The target was enhancer of yellow 2 transcription factor from Anopheles, a small helical protein. Its site ran along several helices, where aliphatic side chains lay among lysines and arginines.

Target sequence: MYSKSTDQITLLHGDRVRLKHLLRTRLVECGWTEQVKLLGRKAIIDGGETNVDNIIQKITPEARGLIPDLVKKELLEKIRLILQEQQRRDILKRKDELKKKDEHRKKEDFMKKDTK

The starting design was a 75-residue minibinder with two helices: QEEEEGEEEELERLLDKLILLVAGVQAALALIEFIKEIMRRRKKKGKKPSKKFERLYRKFEKAYERMEEEEEEEE

Computed backbone of the complex, before any changes:
């Protein structure tokens, strides 16, 4: 439980929203949405299923398998670029914090001299 | 190279998580559109509104909203 602080990579909220929108757009463009509707017809009309959770659980794995590899590759590349930019900003942010910390320390040293 | 393999696995994990969350939400949206199409076709044929499809429509909307909220909380 306390064995280590994990540096698990996470996406910022704004980046996740943009990636979700991109995936949604690509799924519509490639006809994935129409394929899911056919799965829905099979479950609801042909199968007579009325429980929403059951319908979703039945359809979701099949729908994920229909996502084209090209779409997955595009998303993977975009995630890679986003994380590289995030890392670059984090490095710059840490440099700025060290600079501020150094300036604060110099300010405190100056004030100590005045109070003696 | 070993660090690149670890990063590539983490990238694939993030992609799989994104797909899992989005595929559920997008499937719910597609099914909502499907049910709306069925109800529109019944109206065109002069059939009475179906309680079955109206109930499914509302339940899928609730499921979609719940999935959206869970997706945001998984940050």
């Amino acid at each position: 439980m306390y064995s280590k602080s994990t540096d698990q990579i996470t996406l910022l909220h704004g980046d996740r929203v943009r990636l979700k929108h991109l995936l949604r757009t690509r799924l519509v463009e490639c006809g994935w949405t129409e394929q899911v509707k056919l799965l829905g017809r099979k479950a609801i009309i042909d199968g007579g299923e009325t429980n929403v959770d059951n319908i979703i659980q039945k359809i979701t794995p099949e729908a994920r398998g229909l996502i084209p590899d090209l779409v997955k590759k595009e998303l993977l590349e975009k995630i890679r670029l986003i994380l590289q930019e995030q890392q670059r900003r984090d490095i710059l942010k840490r440099k700025d914090e060290l600079k501020k910390k150094d300036e604060h320390r110099k300010k405190e040293d100056f004030m100590k001299k005045d109070t003696k | 190279q070993e660090e690149e393999e670890g990063e590539e696995e983490e990238l694939e994990r993030l992609l799989d998580k994104l797909i899992l969350l989005v595929a559920g939400v997008q499937a719910a949206l597609a099914l909502i559109e499907f049910i709306k199409e069925i109800m529109r076709r019944r109206k065109k044929k002069g059939k009475k509104p179906s309680k079955k499809f109206e109930r499914l429509y509302r339940k899928f909307e609730k499921a979609y909203e719940r999935m959206e909220e869970e997706e945001e909380e998984e940050e």

Nothing was measured; every structure and effect described here came from prediction. Each round altered the binder of the reference, the best design so far.

Consider first Glu10Gln, Ala27Asp, Leu29Phe and Glu75Asp, which worsened predicted binding. At the binder's tail, Asp75 traded a hydrogen bond to target His13 for salt bridges with Arg16 and Lys20. Asp27 hydrogen-bonded to target Thr60 but put a charge near the hydrophobic Trp32 and Val36, a possible cost.

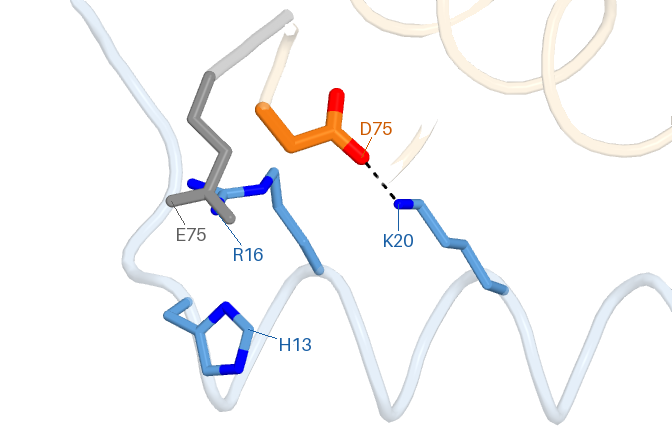
Glu75Asp beside target His13, Arg16 and Lys20, with the old side chain gray, the new one orange and target residues blue. Each close-up shows one of several predicted models, with close polar atoms joined by dashes; some don't hold up in repeat predictions, and the text doesn't count them.

With Glu8Tyr, Val22Glu, Lys52Ser and Phe60Tyr, modelled binding deteriorated sharply. The pose shifted, and Tyr60, in the second helix, kept target Val52 but lost Ile55 and Ile56. Position 8 lost its salt bridge to target Arg80, while Glu22 set a carboxylate against Leu23. Polar groups on greasy surfaces probably hurt.

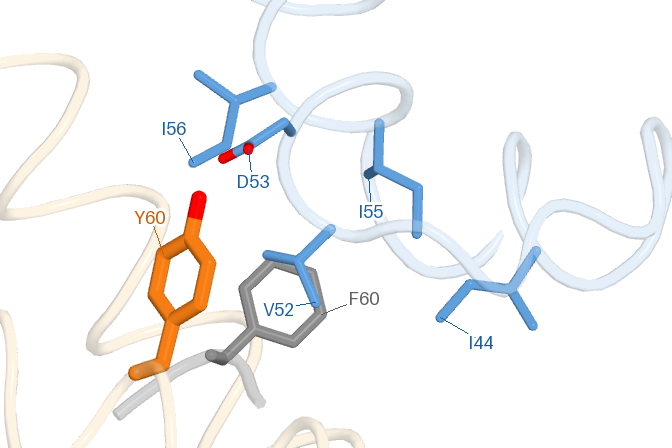
Phe60Tyr with target Val52, Ile55 and Ile56.

In terms of binding, Glu10Leu, Ala27Glu and Phe34Asn gave a design predicted to be far inferior to the reference. The binder's Phe34 had lain across target Lys37, Gly40, Arg41 and Ile44. Asn34 offered only hydrogen bonds, likely a poor exchange for a buried ring, and Glu27 again brought acid near target Val36.

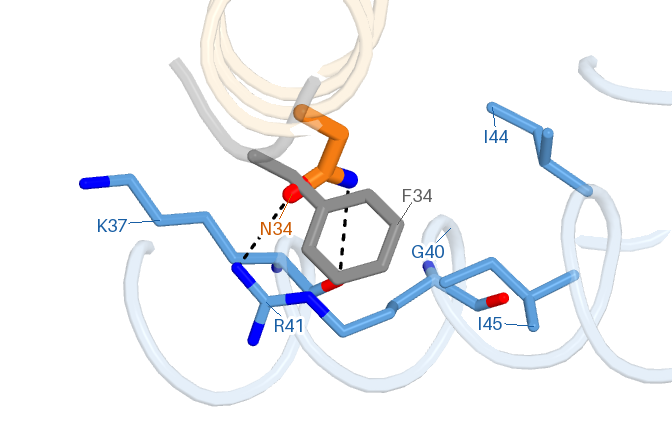
Phe34Asn with target Lys37, Gly40, Arg41 and Ile44.

Next came Leu11Ala, Leu18Met and Gly24Lys, which improved predicted binding and made the new reference. The smaller Ala11 gave up target Leu83, while the binder's Leu14 settled against target Leu11, Ile79 and Leu83, perhaps using the freed room. Met18 kept target Leu19 and Lys20. Lys24 only grazed the target, though replacing glycine may have steadied the first helix.

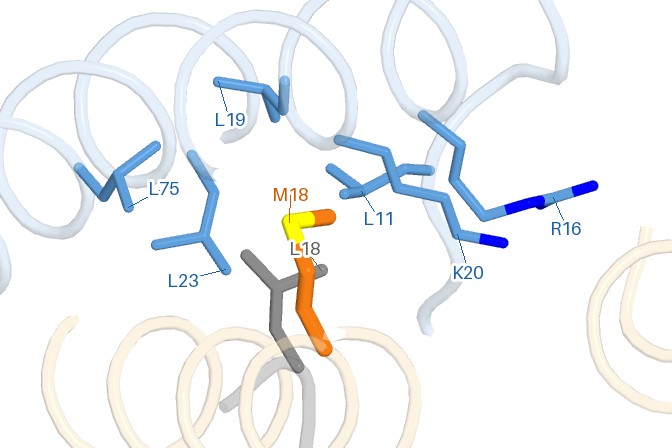
Leu18Met with target Leu19, Lys20 and Leu23.

For Lys24Ser, Ala30Met and Glu37Lys, computed binding fell steeply. Met30 reached beyond target Val36 to Lys37, and the binder's Ile38 and Phe53 both lost target Ile45. The extra bulk may have pried that end apart; the other two swaps changed no direct contacts.

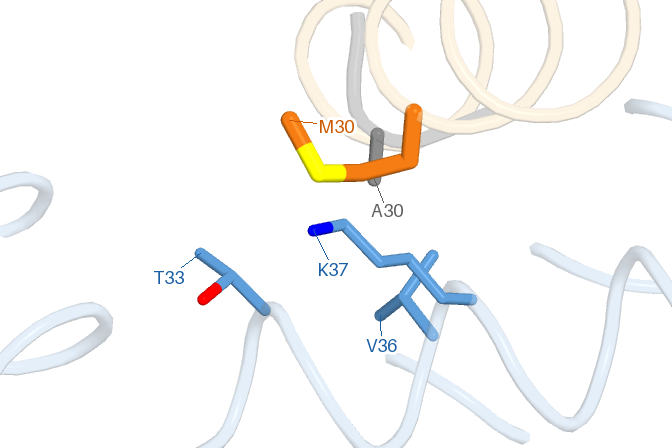
Ala30Met with target Thr33, Val36 and Lys37.

Ala11Ser, Leu15Ile and Glu37Arg left the binder weaker than the reference in the prediction. Ser11 loosened its hold on target Ile79 and Arg80, and Ile15 lost Lys72. Arg37 put a positive charge beside the target's Lys37, so repulsion may have contributed.

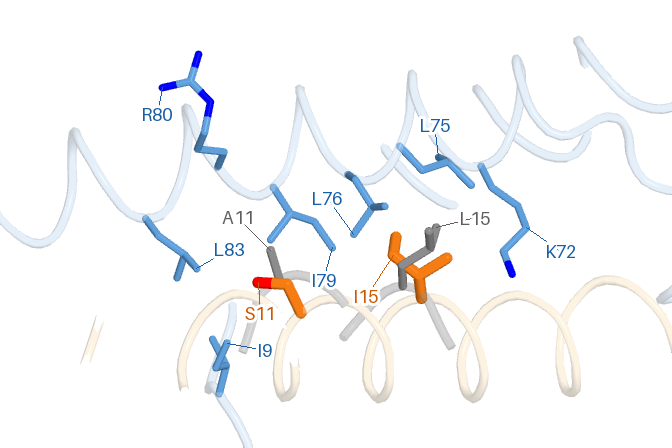
Leu15Ile and Ala11Ser with target Lys72, Leu76, Ile79 and Arg80.

Take Glu10Leu, Lys17Arg, Glu74Ala and Glu75Asp, which strengthened predicted binding and were carried forward. Leu10 added target Leu83 to its contact with Ile9, and Asp75 again paired with target Arg16 and Lys20. Arg17 and Ala74 made no lasting contact. Both Leu10 and Asp75 had appeared in losing designs, so their effect evidently depended on, or was masked by, the accompanying swaps.

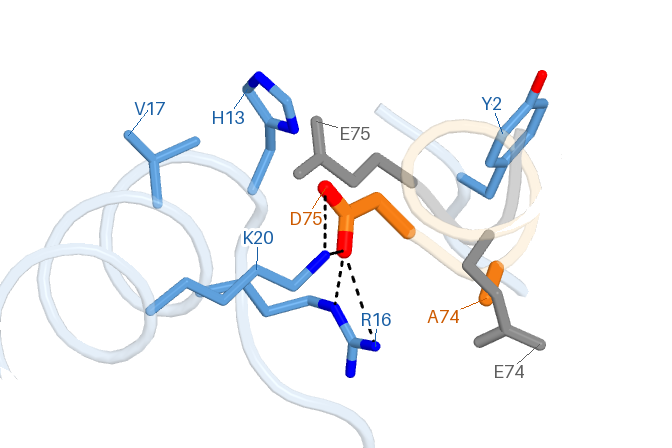
Glu75Asp and Glu74Ala with target His13, Arg16 and Lys20.

With Glu12Leu, Ala30His and Glu73Phe, modelled binding declined. Leu12 still touched target Leu76, and Phe73 found no partner. His30 left target Val36 for Thr33, again suggesting that a larger residue fitted poorly there.

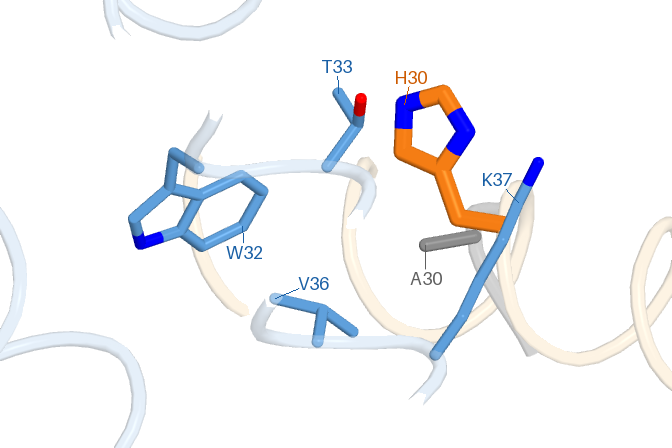
Ala30His with target Thr33 and Val36.

Met18Val, Leu31Pro and Asp75Tyr yielded a binder expected to be inferior to the reference. The short Val18 lost target Leu19 and only brushed Lys20, and Tyr75 forfeited the salt bridges to Arg16 and Lys20. Pro31 moved from target Ile59 to Gly40 and Ile44, and may have strained the helix.

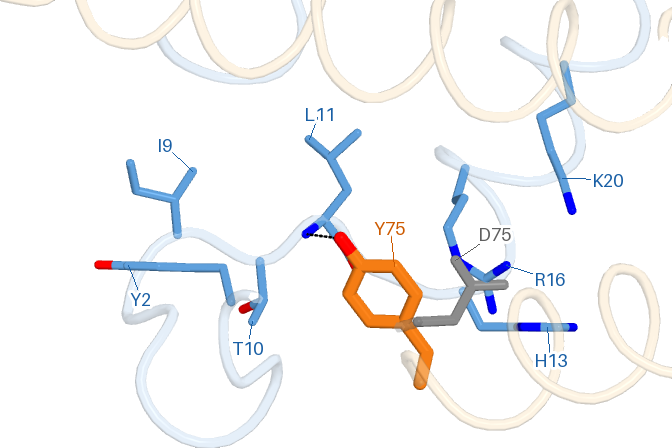
Asp75Tyr with target His13, Arg16 and Lys20.

Consider Glu8Asp, Leu15Glu, Ala23Ile and Phe60Met, which left predicted binding about the same, so the reference stayed. Asp8 kept the bridge to target Arg80, and Met60 still covered Val52 and Ile56. Glu15, surprisingly, remained against target Leu75, Leu76 and Ile79. The larger Ile23 engaged target Trp32, Thr60 and Arg64, possibly offsetting a cost elsewhere.

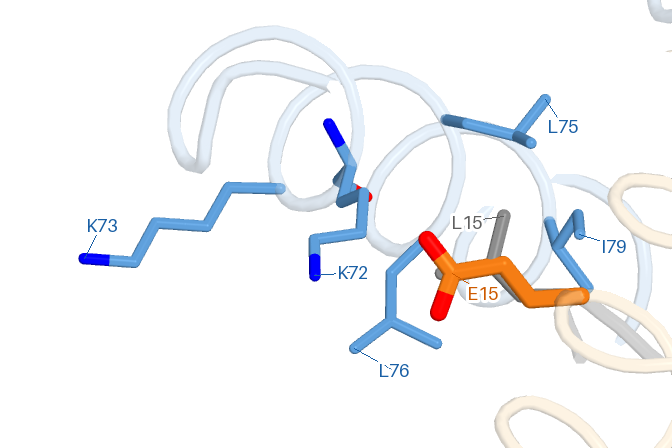
Leu15Glu with target Lys72, Leu75, Leu76 and Ile79.

For Glu3Leu, Ile32Val and Ile35Val, computed binding improved, and this became the reference. In the N-terminal loop, Leu3 exchanged a hydrogen bond to target Gln87 for nonpolar contact with Arg80 and Gln84. Neither valine made much contact, but the binder's Phe60 gained target Ile44 and Ala23 gained Arg64, so the gain may have come partly from closer seating.

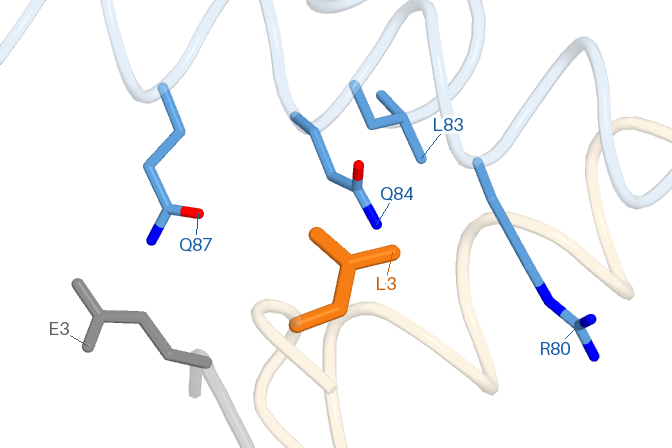
Glu3Leu with target Arg80, Gln84 and Gln87, the old binder laid onto the new pose.

Glu37Gln, Phe60Pro and Ala74Val made the binder far poorer than the reference in the model. Phe60 had spanned target Ile44, Val52, Ile55 and Ile56, whereas Pro60 reached only Val52. Lost burial and a proline within the helix were the likely causes, since the other swaps lay at the margins.

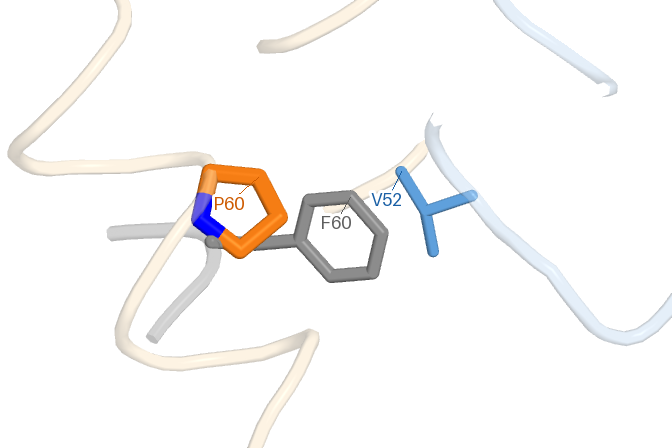
Phe60Pro with target Val52, the old binder laid onto the new pose.

Then came Glu2Asp, Leu14His and Glu33Thr, which had little effect on predicted binding and were not kept. His14 preserved the leucine's contacts and added target Thr10. Asp2 lost target Gln84, and Thr33 touched Lys37 without the former salt bridge, which suggested that these acids were dispensable.

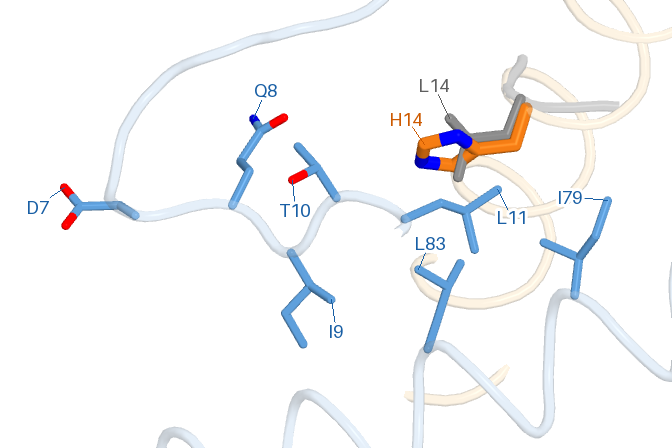
Leu14His with target Thr10, Leu11, Ile79 and Leu83.

With Glu8Leu, Leu14Ile and Gln26Glu, modelled binding held steady, as did the reference. Ile14 met the same target residues as leucine had. Leu8 lost the salt bridge to target Arg80 while Glu26 made one to Arg24, and the two may have cancelled.

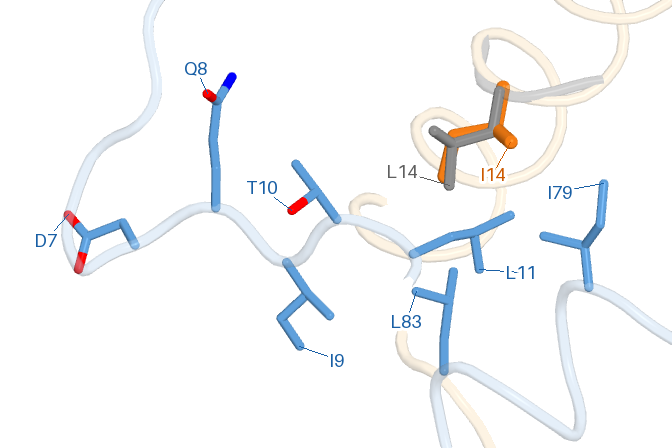
Leu14Ile with target Leu11, Ile79 and Leu83.

As for binding, Ile19Met, Ala30Lys and Phe34Arg were predicted to leave the design far below the reference. The binder could not be placed reliably, so the new contacts were unknown. Ile19 had rested against target Arg64 and Lys72, Ala30 against Val36, and Phe34 across the stretch from Lys37 to Ile45. Two new positive charges near target Lys37 and Arg41 plausibly spoiled the fit.

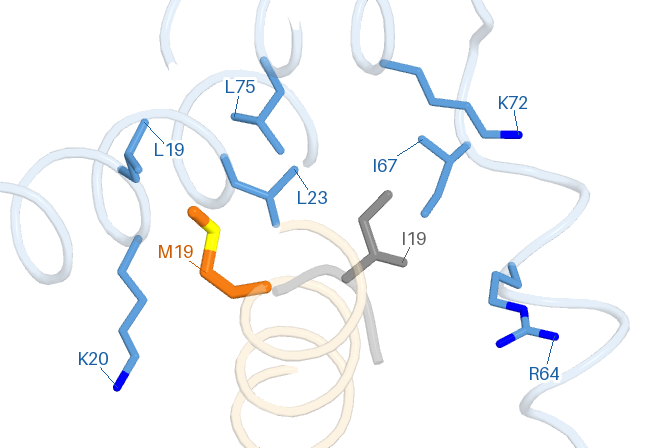
Ile19Met with target Arg64, Ile67 and Lys72.

Take Glu12Arg, Leu56Ala and Glu71Tyr, which weakened predicted binding. Arg12 brought like charge near target Arg80, and Ala56 no longer reached Thr50. Tyr71 lay against target Lys20 and Arg24 but gave up the salt bridge to Lys20. Any of these could have contributed.

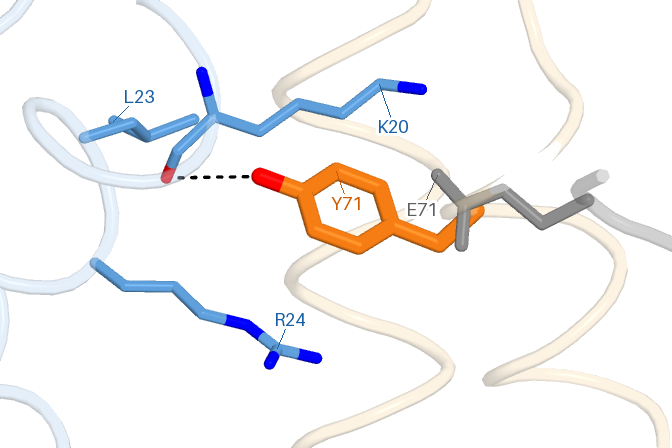
Glu71Tyr with target Lys20, Leu23 and Arg24.

The best design was the one made by Glu3Leu, Ile32Val and Ile35Val, which also carried Leu11Ala, Leu18Met, Gly24Lys, Glu10Leu, Lys17Arg, Glu74Ala and Glu75Asp. It was predicted to bind far better than the start, with a confidently modelled interface.

Final sequence: QELEEGEEELAERLLDRMILLVAKVQAALALVEFVKEIMRRRKKKGKKPSKKFERLYRKFEKAYERMEEEEEEAD

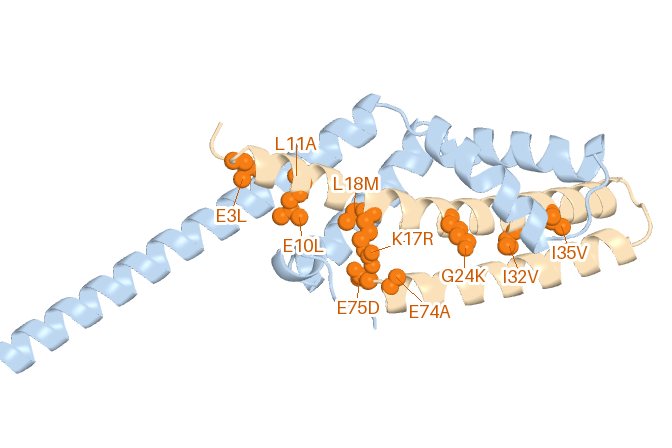
The final complex, with the target pale blue, the binder pale orange and side chains that differ from the start as orange spheres.

Because swaps always came in groups, the preferences at single positions remained inferences. The predictions favored large hydrophobic side chains at the heart of the interface: the binder's Phe34 over target Gly40, Ile44 and Ile45, and Phe60, or perhaps methionine, against Val52 and Ile56. Along the first helix they favored Met18 by target Leu19, Val22 by Leu23, and small alanines at 11 and 30. Leucines at 3, 10, 14 and 15 covered the target helix running from Lys72 to Gln84, with position 14 also accepting isoleucine or histidine. At the rim they favored acids, notably the binder's Glu71 and Asp75 facing target Lys20 and Arg16. They disfavored designs with proline in either helix, bulk at 30, acid at 22 or 27, a polar residue at 34, or added positive charge near target Lys37, Arg41 or Arg80.